User: The target is a topoisomerase from Clostridiales Family XVII. Incertae Sedis.

Target sequence: MLEEPFAIIVEGKNDRSRLRAVIPPEIPIILTFGIPNQDRLERIRKAVRHHTVIIFTDADAAGRRIRRILREAFPDAINVYTKPGYNGVEHTPIDYISERFKRLGILECESPYFK

Starting binder: SGRVKELLKMTRAEFKAFLQTMSADELRVLKAEFIEYIDEVGEDDPDILETEVKHSMVAKRLKAVEAQ

Backbone model:
Amino acid sequence: MLEEPFAIIVEGKNDRSRLRAVIPPEIPIILTFGIPNQDRLERIRKAVRHHTVIIFTDADAAGRRIRRILREAFPDAINVYTKPGYNGVEHTPIDYISERFKRLGILECESPYFK
Amino acid sequence: SGRVKELLKMTRAEFKAFLQTMSADELRVLKAEFIEYIDEVGEDDPDILETEVKHSMVAKRLKAVEAQ
Repeated sequence: MLEEPFAIIVEGKNDRSRLRAVIPPEIPIILTFGIPNQDRLERIRKAVRHHTVIIFTDADAAGRRIRRILREAFPDAINVYTKPGYNGVEHTPIDYISERFKRLGILECESPYFK
Repeated sequence: SGRVKELLKMTRAEFKAFLQTMSADELRVLKAEFIEYIDEVGEDDPDILETEVKHSMVAKRLKAVEAQ
């Protein structure tokens, strides 16, 4: 059982909107707004200092660069990837996202009546 | 990298218990082995998510051991 609540870091608003289709509102989704500068990175660090961090960025060159920056800042984070063949979080199928987060244990709090 | 593959067979509860037996130095080595394995198998590996979870578990245990 994980002791800390989760927080998810994504690149932009469209990524957050995609995730909110399956991620409960009590789990913070924090935006980098592209490649984070040091001020943005410090704000993220404060927002997630008591959370298990999940990094879920795009698979394109910019997303991989952002992930490298985030991995250095959050070496304990869990990396989640887009579905193979999809470069953007906002374009990754909802059922794939749901399955990934169910395996993490995040969606265990969902009602069993809706599966 | 062979050790990581064997540890992926454990449940998360079994793995947590296994980590309790390790020193900080052993945890640092294991953490590095998980990172190397993740880089080797890549994001398309069917077990990548579980590997990421177990790496995070090692990192959390190491932090706890270092903090006393």

Advisor: All structures and binding effects here are computed predictions, with no experimental measurements behind them.

User: What do p.Arg12Asp and p.Ile38Leu do to the binder?

Advisor: The variant ranks worse, so the starting binder remains the working design. Position 12 trades a hydrogen bond to the backbone of target Arg103 for a salt bridge with that residue, while position 38 makes no lasting contact. Other salt bridges appear, but binder Leu49 loses target Leu104.

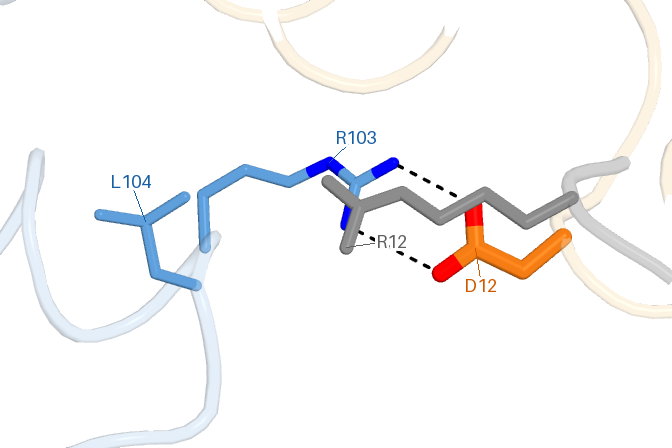
The p.Arg12Asp swap beside target Arg103 and Leu104, with the old side chain gray, the new one orange and target residues blue. In every panel, a dashed line is a polar contact in that particular model; some don't hold up in repeat predictions, and the text doesn't count them.

User: What about p.Leu49Gln with p.Glu52Leu?

Advisor: This pair ranks far worse. In binder helix 4, Leu49 rests against target Arg100, Arg103 and Leu104, and Glu52 hydrogen-bonds to target Asn79 and Tyr81. The variant cannot be placed reliably, perhaps because the swaps reverse the polarity of both positions.

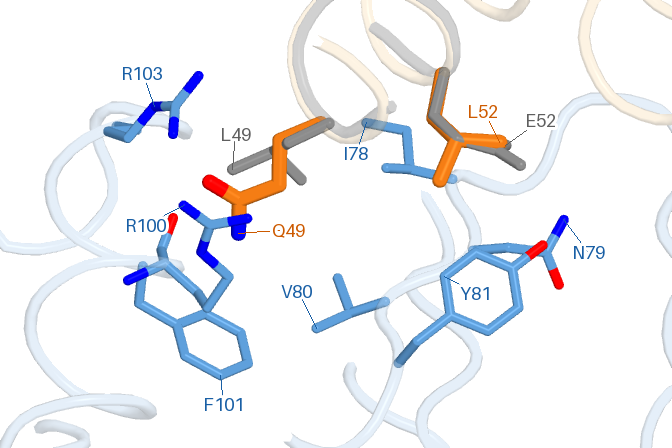
The p.Leu49Gln and p.Glu52Leu swaps on the earlier pose, near target Asn79, Tyr81 and Arg100.

User: And p.Ile35Leu with p.Asp44His?

Advisor: They are predicted to boost binding, and both enter the working design. In a binder loop, His44 meets target Pro84, where Asp44 had no stable partner, plausibly a favorable fit of ring against ring. Position 35 stays unengaged, while binder Asp39 gains a salt bridge to target Arg71. Neither swap can be credited alone.

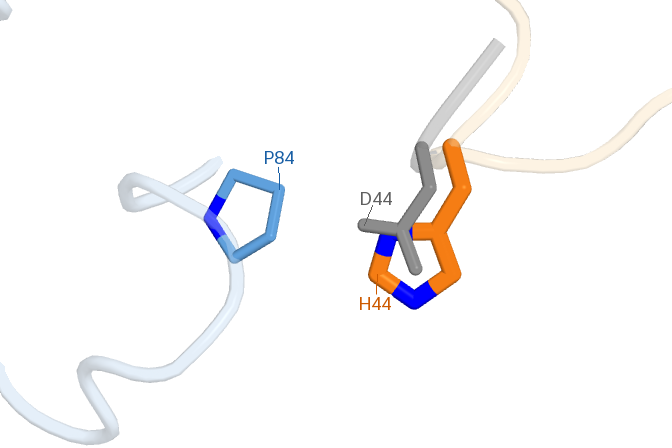
The p.Asp44His swap beside target Pro84.

User: How do p.Val4Ile and p.Arg12Ala fare?

Advisor: They rank worse. Ala12 touches target Tyr113 but gives up the hydrogen bond to target Arg103, which a methyl side chain cannot supply. Binder Lys16 also loses its salt bridge to target Glu3. Position 4 has no steady partner either way.

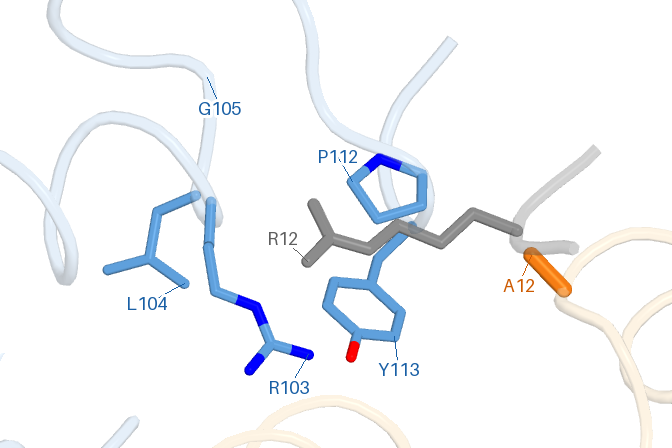
The p.Arg12Ala swap near target Arg103 and Tyr113.

User: What happens with p.Arg12Gln and p.Val53Phe?

Advisor: The swaps are predicted to diminish binding. Phe53 settles against target Ile78 and Leu104, which valine only grazed, but Gln12 hardly reaches target Arg103, and binder Lys16 loses target Glu3. The lost polar contacts may outweigh the added packing.

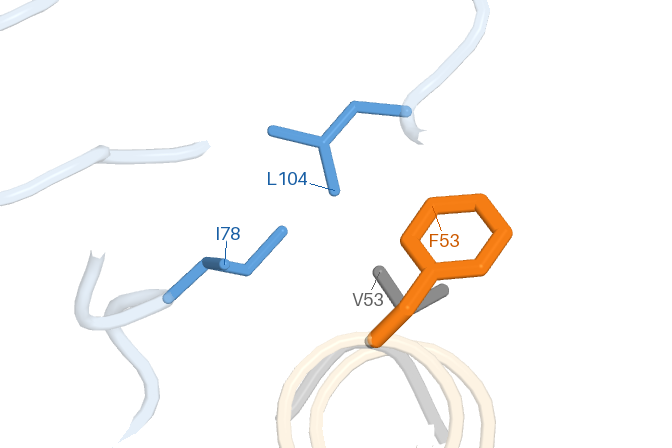
The p.Val53Phe swap beside target Ile78 and Leu104.

User: What about p.Glu6Arg and p.Lys31Arg?

Advisor: This variant ranks better and becomes the working design. In helix 3, position 31 exchanges a salt bridge with target Asp76 for a hydrogen bond to the backbone of target Pro75, while position 6 stays unengaged. Binder Glu52 now nestles against target Tyr81, and binder Lys60 pairs with target Glu4 and leans on Asp76. These gains may outweigh losing the bridge from binder Asp39 to target Arg71.

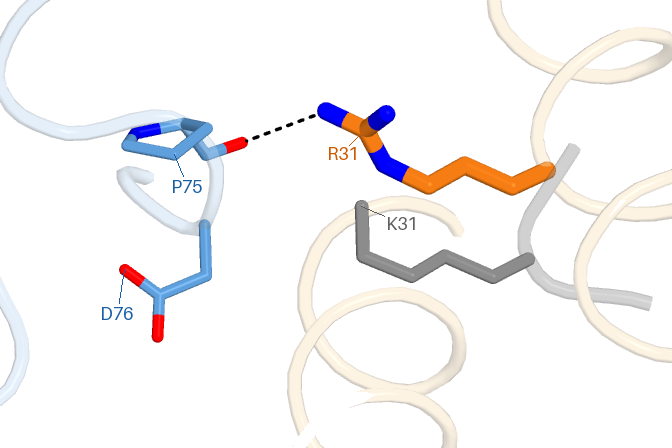
The p.Lys31Arg swap near target Pro75 and Asp76.

User: And p.Leu49Gln with p.Glu52Val?

Advisor: Binding is predicted to diminish sharply, and the binder sits differently. Gln49 hydrogen-bonds to the target backbone at Lys102 and Arg103, while Val52 lies against target Phe6 and Ile78. Glutamate's bonds to target Asn79 and Tyr81 are gone, and the new contacts apparently cannot replace them.

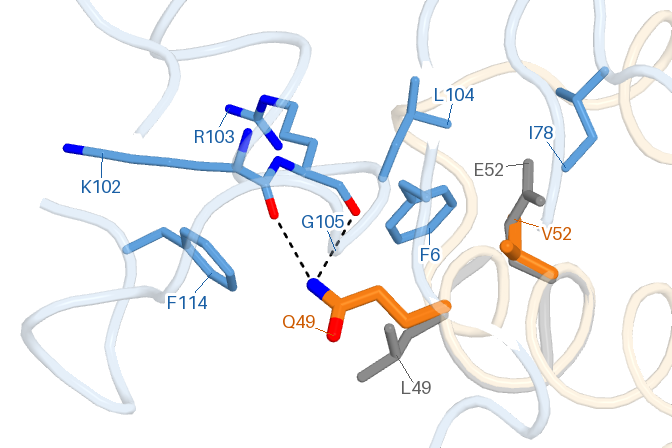
The p.Leu49Gln and p.Glu52Val swaps, with the old binder overlaid on the new pose, near target Phe6, Ile78 and Arg103.

User: How about p.Val53Ile, p.His55Phe and p.Val58Ile?

Advisor: Together they rank worse. Ile53 keeps target Ile78 and adds Leu104, position 55 still just brushes target Pro75, and position 58 remains unengaged. These contacts do not explain the decline.

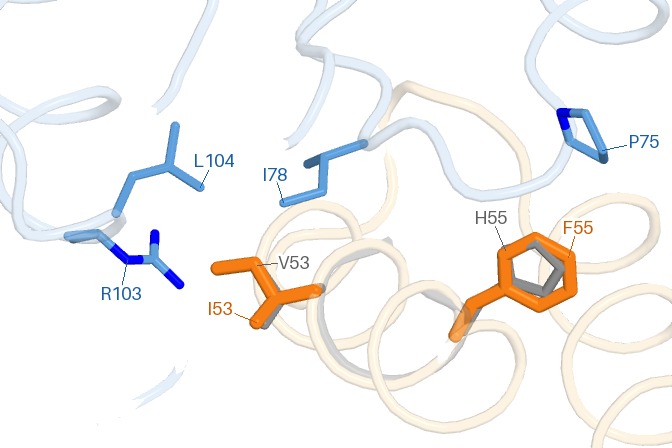
The p.Val53Ile and p.His55Phe swaps near target Pro75, Ile78 and Leu104.

User: What do p.Tyr37His, p.Asp47Glu and p.Leu49Phe do?

Advisor: They are predicted to boost binding, and all three join the working design. Phe49 keeps leucine's partners and also reaches target Val80, so the larger ring may fill this patch better. Positions 37 and 47 make no lasting contact but could still contribute. Binder Glu52 trades its hydrogen bonds to target Asn79 for a salt bridge to target Arg71. Binder Val53 loses target Ile78, and binder Arg12 comes close to the like charge of target Arg103.

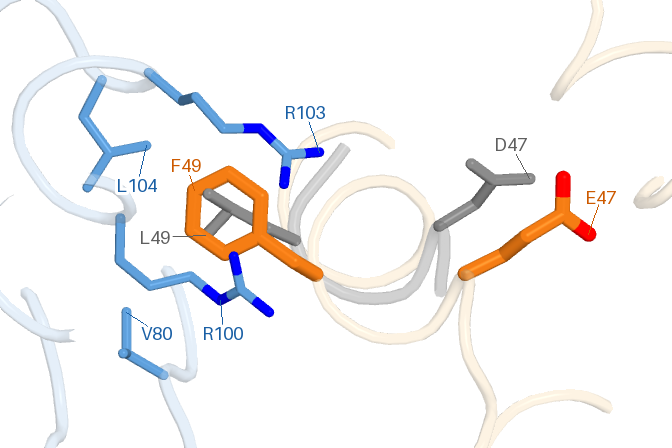
The p.Leu49Phe and p.Asp47Glu swaps with target Val80, Arg100, Arg103 and Leu104.

User: And p.Glu50Pro with p.Ser56Ile?

Advisor: That variant ranks far worse, with no dependable placement. Glu50 had paired with target Arg103, and Ser56 had hydrogen-bonded to the backbone of target Asp76. Proline may distort helix 4, and isoleucine is bulkier than serine and lacks its hydroxyl.

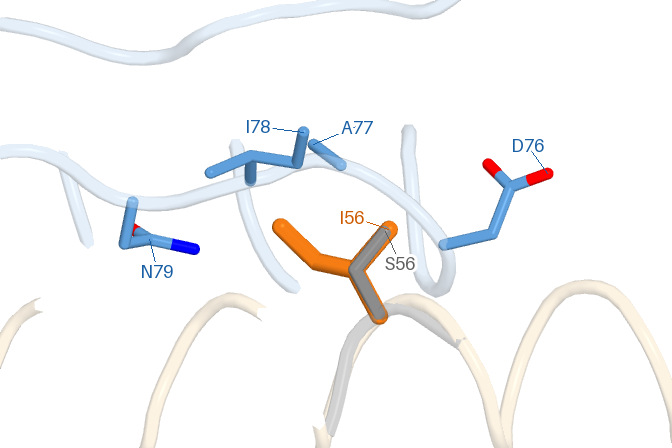
The p.Ser56Ile swap on the earlier pose, near target Asp76 and Ile78.

User: What about p.Leu35Tyr and p.His44Thr?

Advisor: They are predicted to diminish binding greatly. Tyr35 lies against target Arg71, which leucine only skimmed, while Thr44 nearly loses target Pro84. Either the added bulk or the missing histidine ring could be responsible.

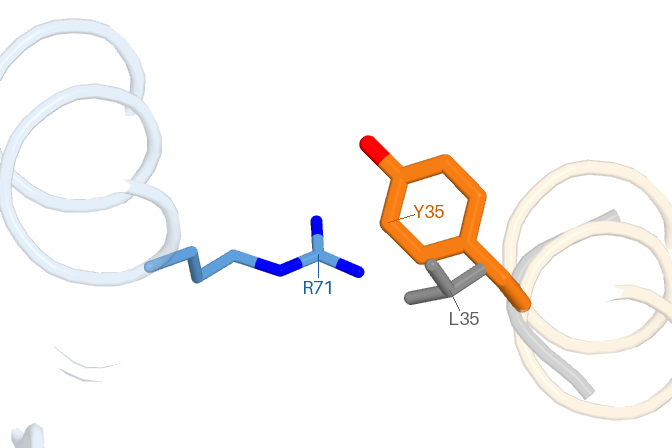
The p.Leu35Tyr swap beside target Arg71.

User: How do p.Lys16Arg and p.Lys60Arg compare?

Advisor: The variant ranks about the same, so the working design stays. Position 16 loses a faint touch on target Glu3. Arg60 drops the salt bridge to target Glu4 but keeps the bonds to target Thr52 and Asp76, suggesting that either positive side chain serves.

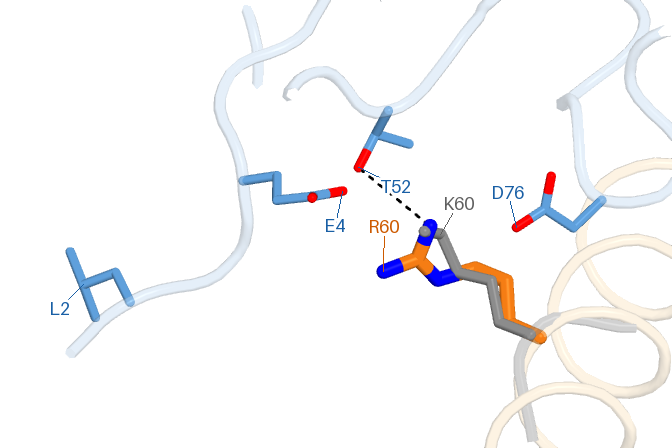
The p.Lys60Arg swap near target Glu4, Thr52 and Asp76.

User: And p.Lys16Arg with p.Leu35Glu and p.Glu50Ile?

Advisor: These rank far worse, leaving the binder's position uncertain. Lys16 and Leu35 had only marginal contacts, whereas Glu50 had a salt bridge to target Arg103 that isoleucine cannot form. That loss is a plausible cause, though it is not isolated.

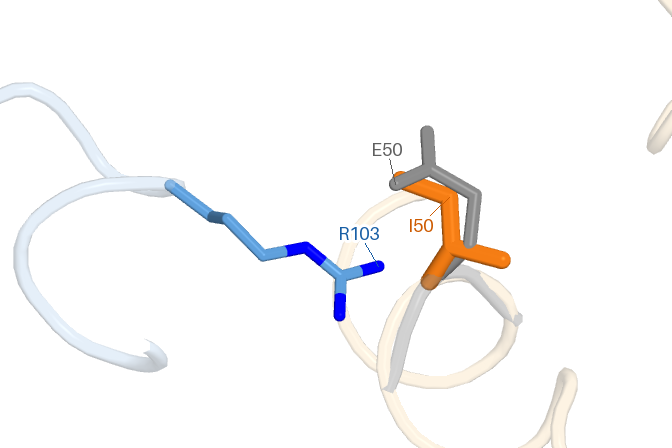
The p.Glu50Ile swap on the earlier pose, beside target Arg103.

User: What happens with p.Leu35Tyr and p.Ala59Lys?

Advisor: Predicted binding diminishes steeply, and no convincing arrangement emerges. Ala59 had fitted against target Asp76, where lysine may be too large despite its complementary charge. However, Tyr35 also appeared in an earlier poor variant, so it may share the blame.

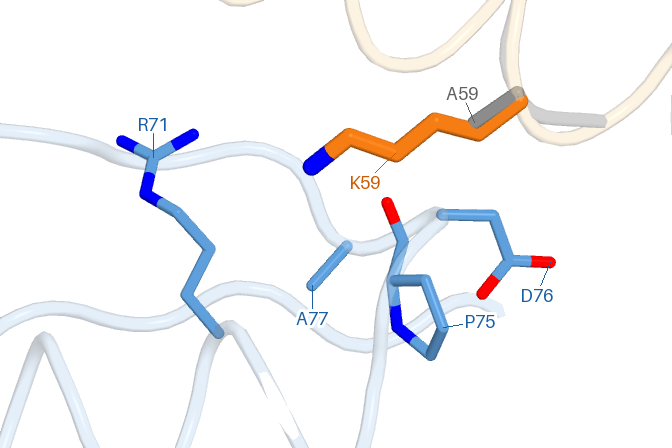
The p.Ala59Lys swap on the earlier pose, near target Pro75 and Asp76.

User: How about p.Glu52Arg and p.His55Thr?

Advisor: The pair ranks far worse and cannot be positioned with confidence. His55 had only grazed the target, but Glu52 had bonded to target Arg71 and Tyr81. An arginine there would probably repel target Arg71.

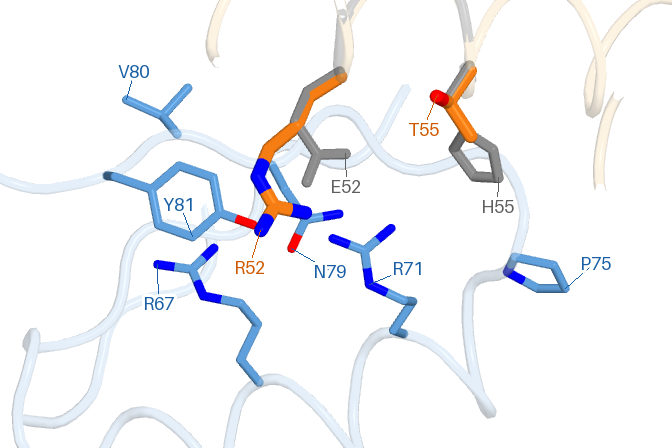
The p.Glu52Arg and p.His55Thr swaps on the earlier pose, near target Arg71, Pro75 and Tyr81.

User: What do p.Arg12Ile, p.Leu35Met and p.Phe49Lys do?

Advisor: They are predicted to diminish binding severely, with no reliable placement. Lys49 would bring positive charge to the patch phenylalanine covered, beside target Arg100 and Arg103. Ile12 lacks arginine's hydrogen-bonding group, while Leu35 had little contact to lose.

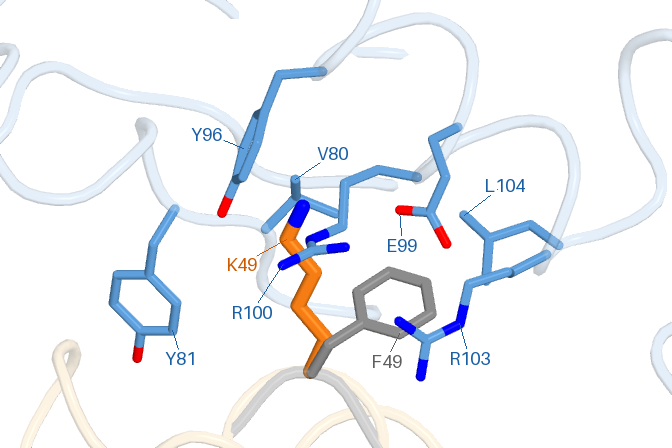
The p.Phe49Lys swap on the earlier pose, near target Val80, Arg100 and Arg103.

User: And p.Phe49Leu with p.Glu52Asp?

Advisor: This variant ranks far worse. Leu49 loses target Val80. Asp52 hydrogen-bonds to target Asn79 but misses target Arg71 and Tyr81. Both swaps preserve chemical character, which suggests that reach matters at one or both positions.

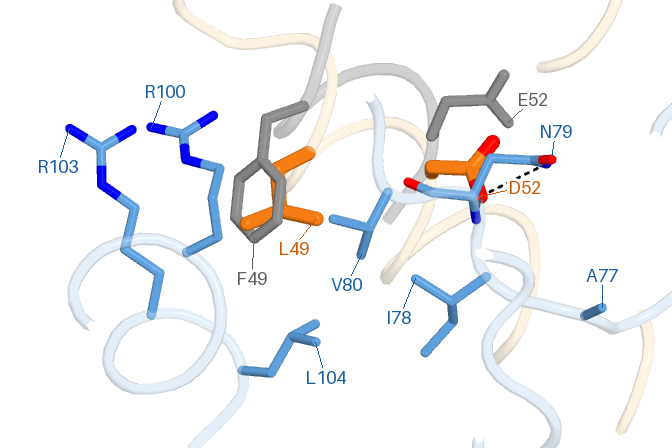
The p.Phe49Leu and p.Glu52Asp swaps near target Asn79, Val80 and Leu104.

User: What about p.Glu52Leu and p.Met57Leu?

Advisor: Binding is predicted to diminish greatly, and the pose is unresolved. Met57 had no steady partner, so the likelier cause is losing glutamate's bonds to target Arg71 and Tyr81.

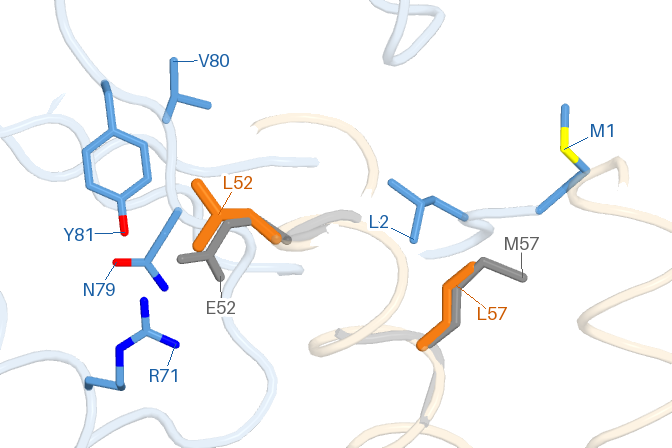
The p.Glu52Leu and p.Met57Leu swaps on the earlier pose, with target Leu2, Arg71 and Tyr81.

User: How do p.Lys16Phe and p.Phe49Trp fare?

Advisor: They rank worse. Position 16 moves from brushing target Glu3 to resting on target Met1. Trp49 adds target Phe101 and a hydrogen bond to the backbone of target Tyr81, but loses target Arg103. The contacts offer no clear explanation.

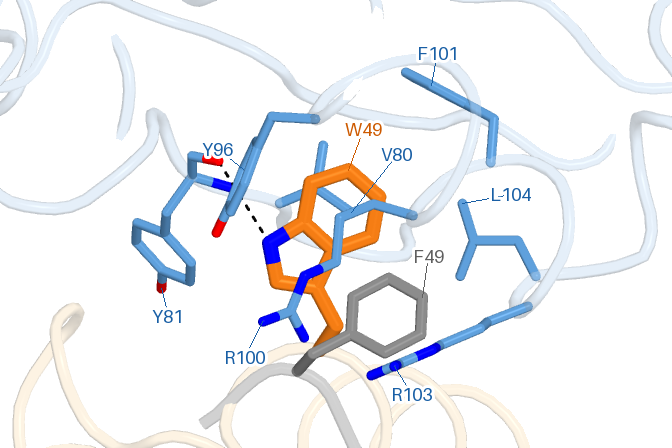
The p.Phe49Trp swap near target Tyr81, Phe101 and Arg103.

User: Which design is best overall?

Advisor: The working design carrying p.Glu6Arg, p.Lys31Arg, p.Ile35Leu, p.Tyr37His, p.Asp44His, p.Asp47Glu and p.Leu49Phe. It ranks far better than the start, and its interface is predicted with confidence.

Its sequence is: SGRVKRLLKMTRAEFKAFLQTMSADELRVLRAEFLEHIDEVGEHDPEIFETEVKHSMVAKRLKAVEAQ

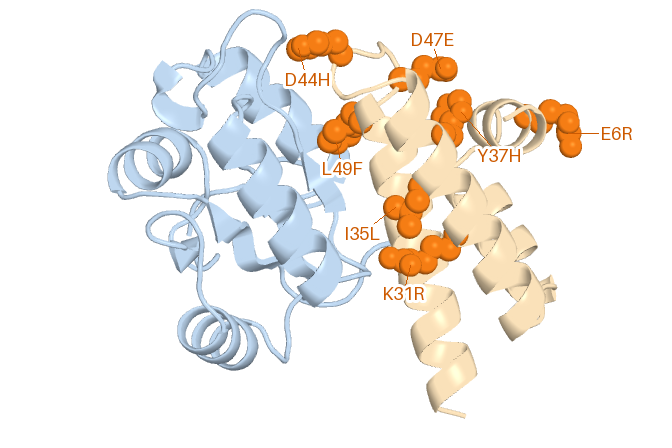
The whole final complex, with the target pale blue, the binder pale orange and side chains that differ from the start as orange spheres.

User: What does this target want from a binder?

Advisor: The predictions favor an interface carried by binder helix 4, though the swaps came in groups, so each preference is an inference. Position 49 suits a hydrophobic ring, phenylalanine, against target Val80, Arg100, Arg103 and Leu104. Position 52 suits glutamate, with the charge and length to engage target Arg71 and Tyr81.

Around these, the predictions favor keeping acidic Glu50 for target Arg103, small Ser56 and Ala59 against target Asp76, and positive side chains at 60 and 63 for that same aspartate. Beyond the helix, binder Arg12 bonds to the backbone of target Arg103, binder Glu43 pairs with target Arg64, and binder His44 meets target Pro84.

The changes to avoid are those found in poorly ranked variants: glutamine or lysine at 49, a shorter, nonpolar or positive residue at 52, loss of Arg12 or Glu50, and extra bulk at 35, 56 or 59. Added contacts alone do not ensure better predicted binding.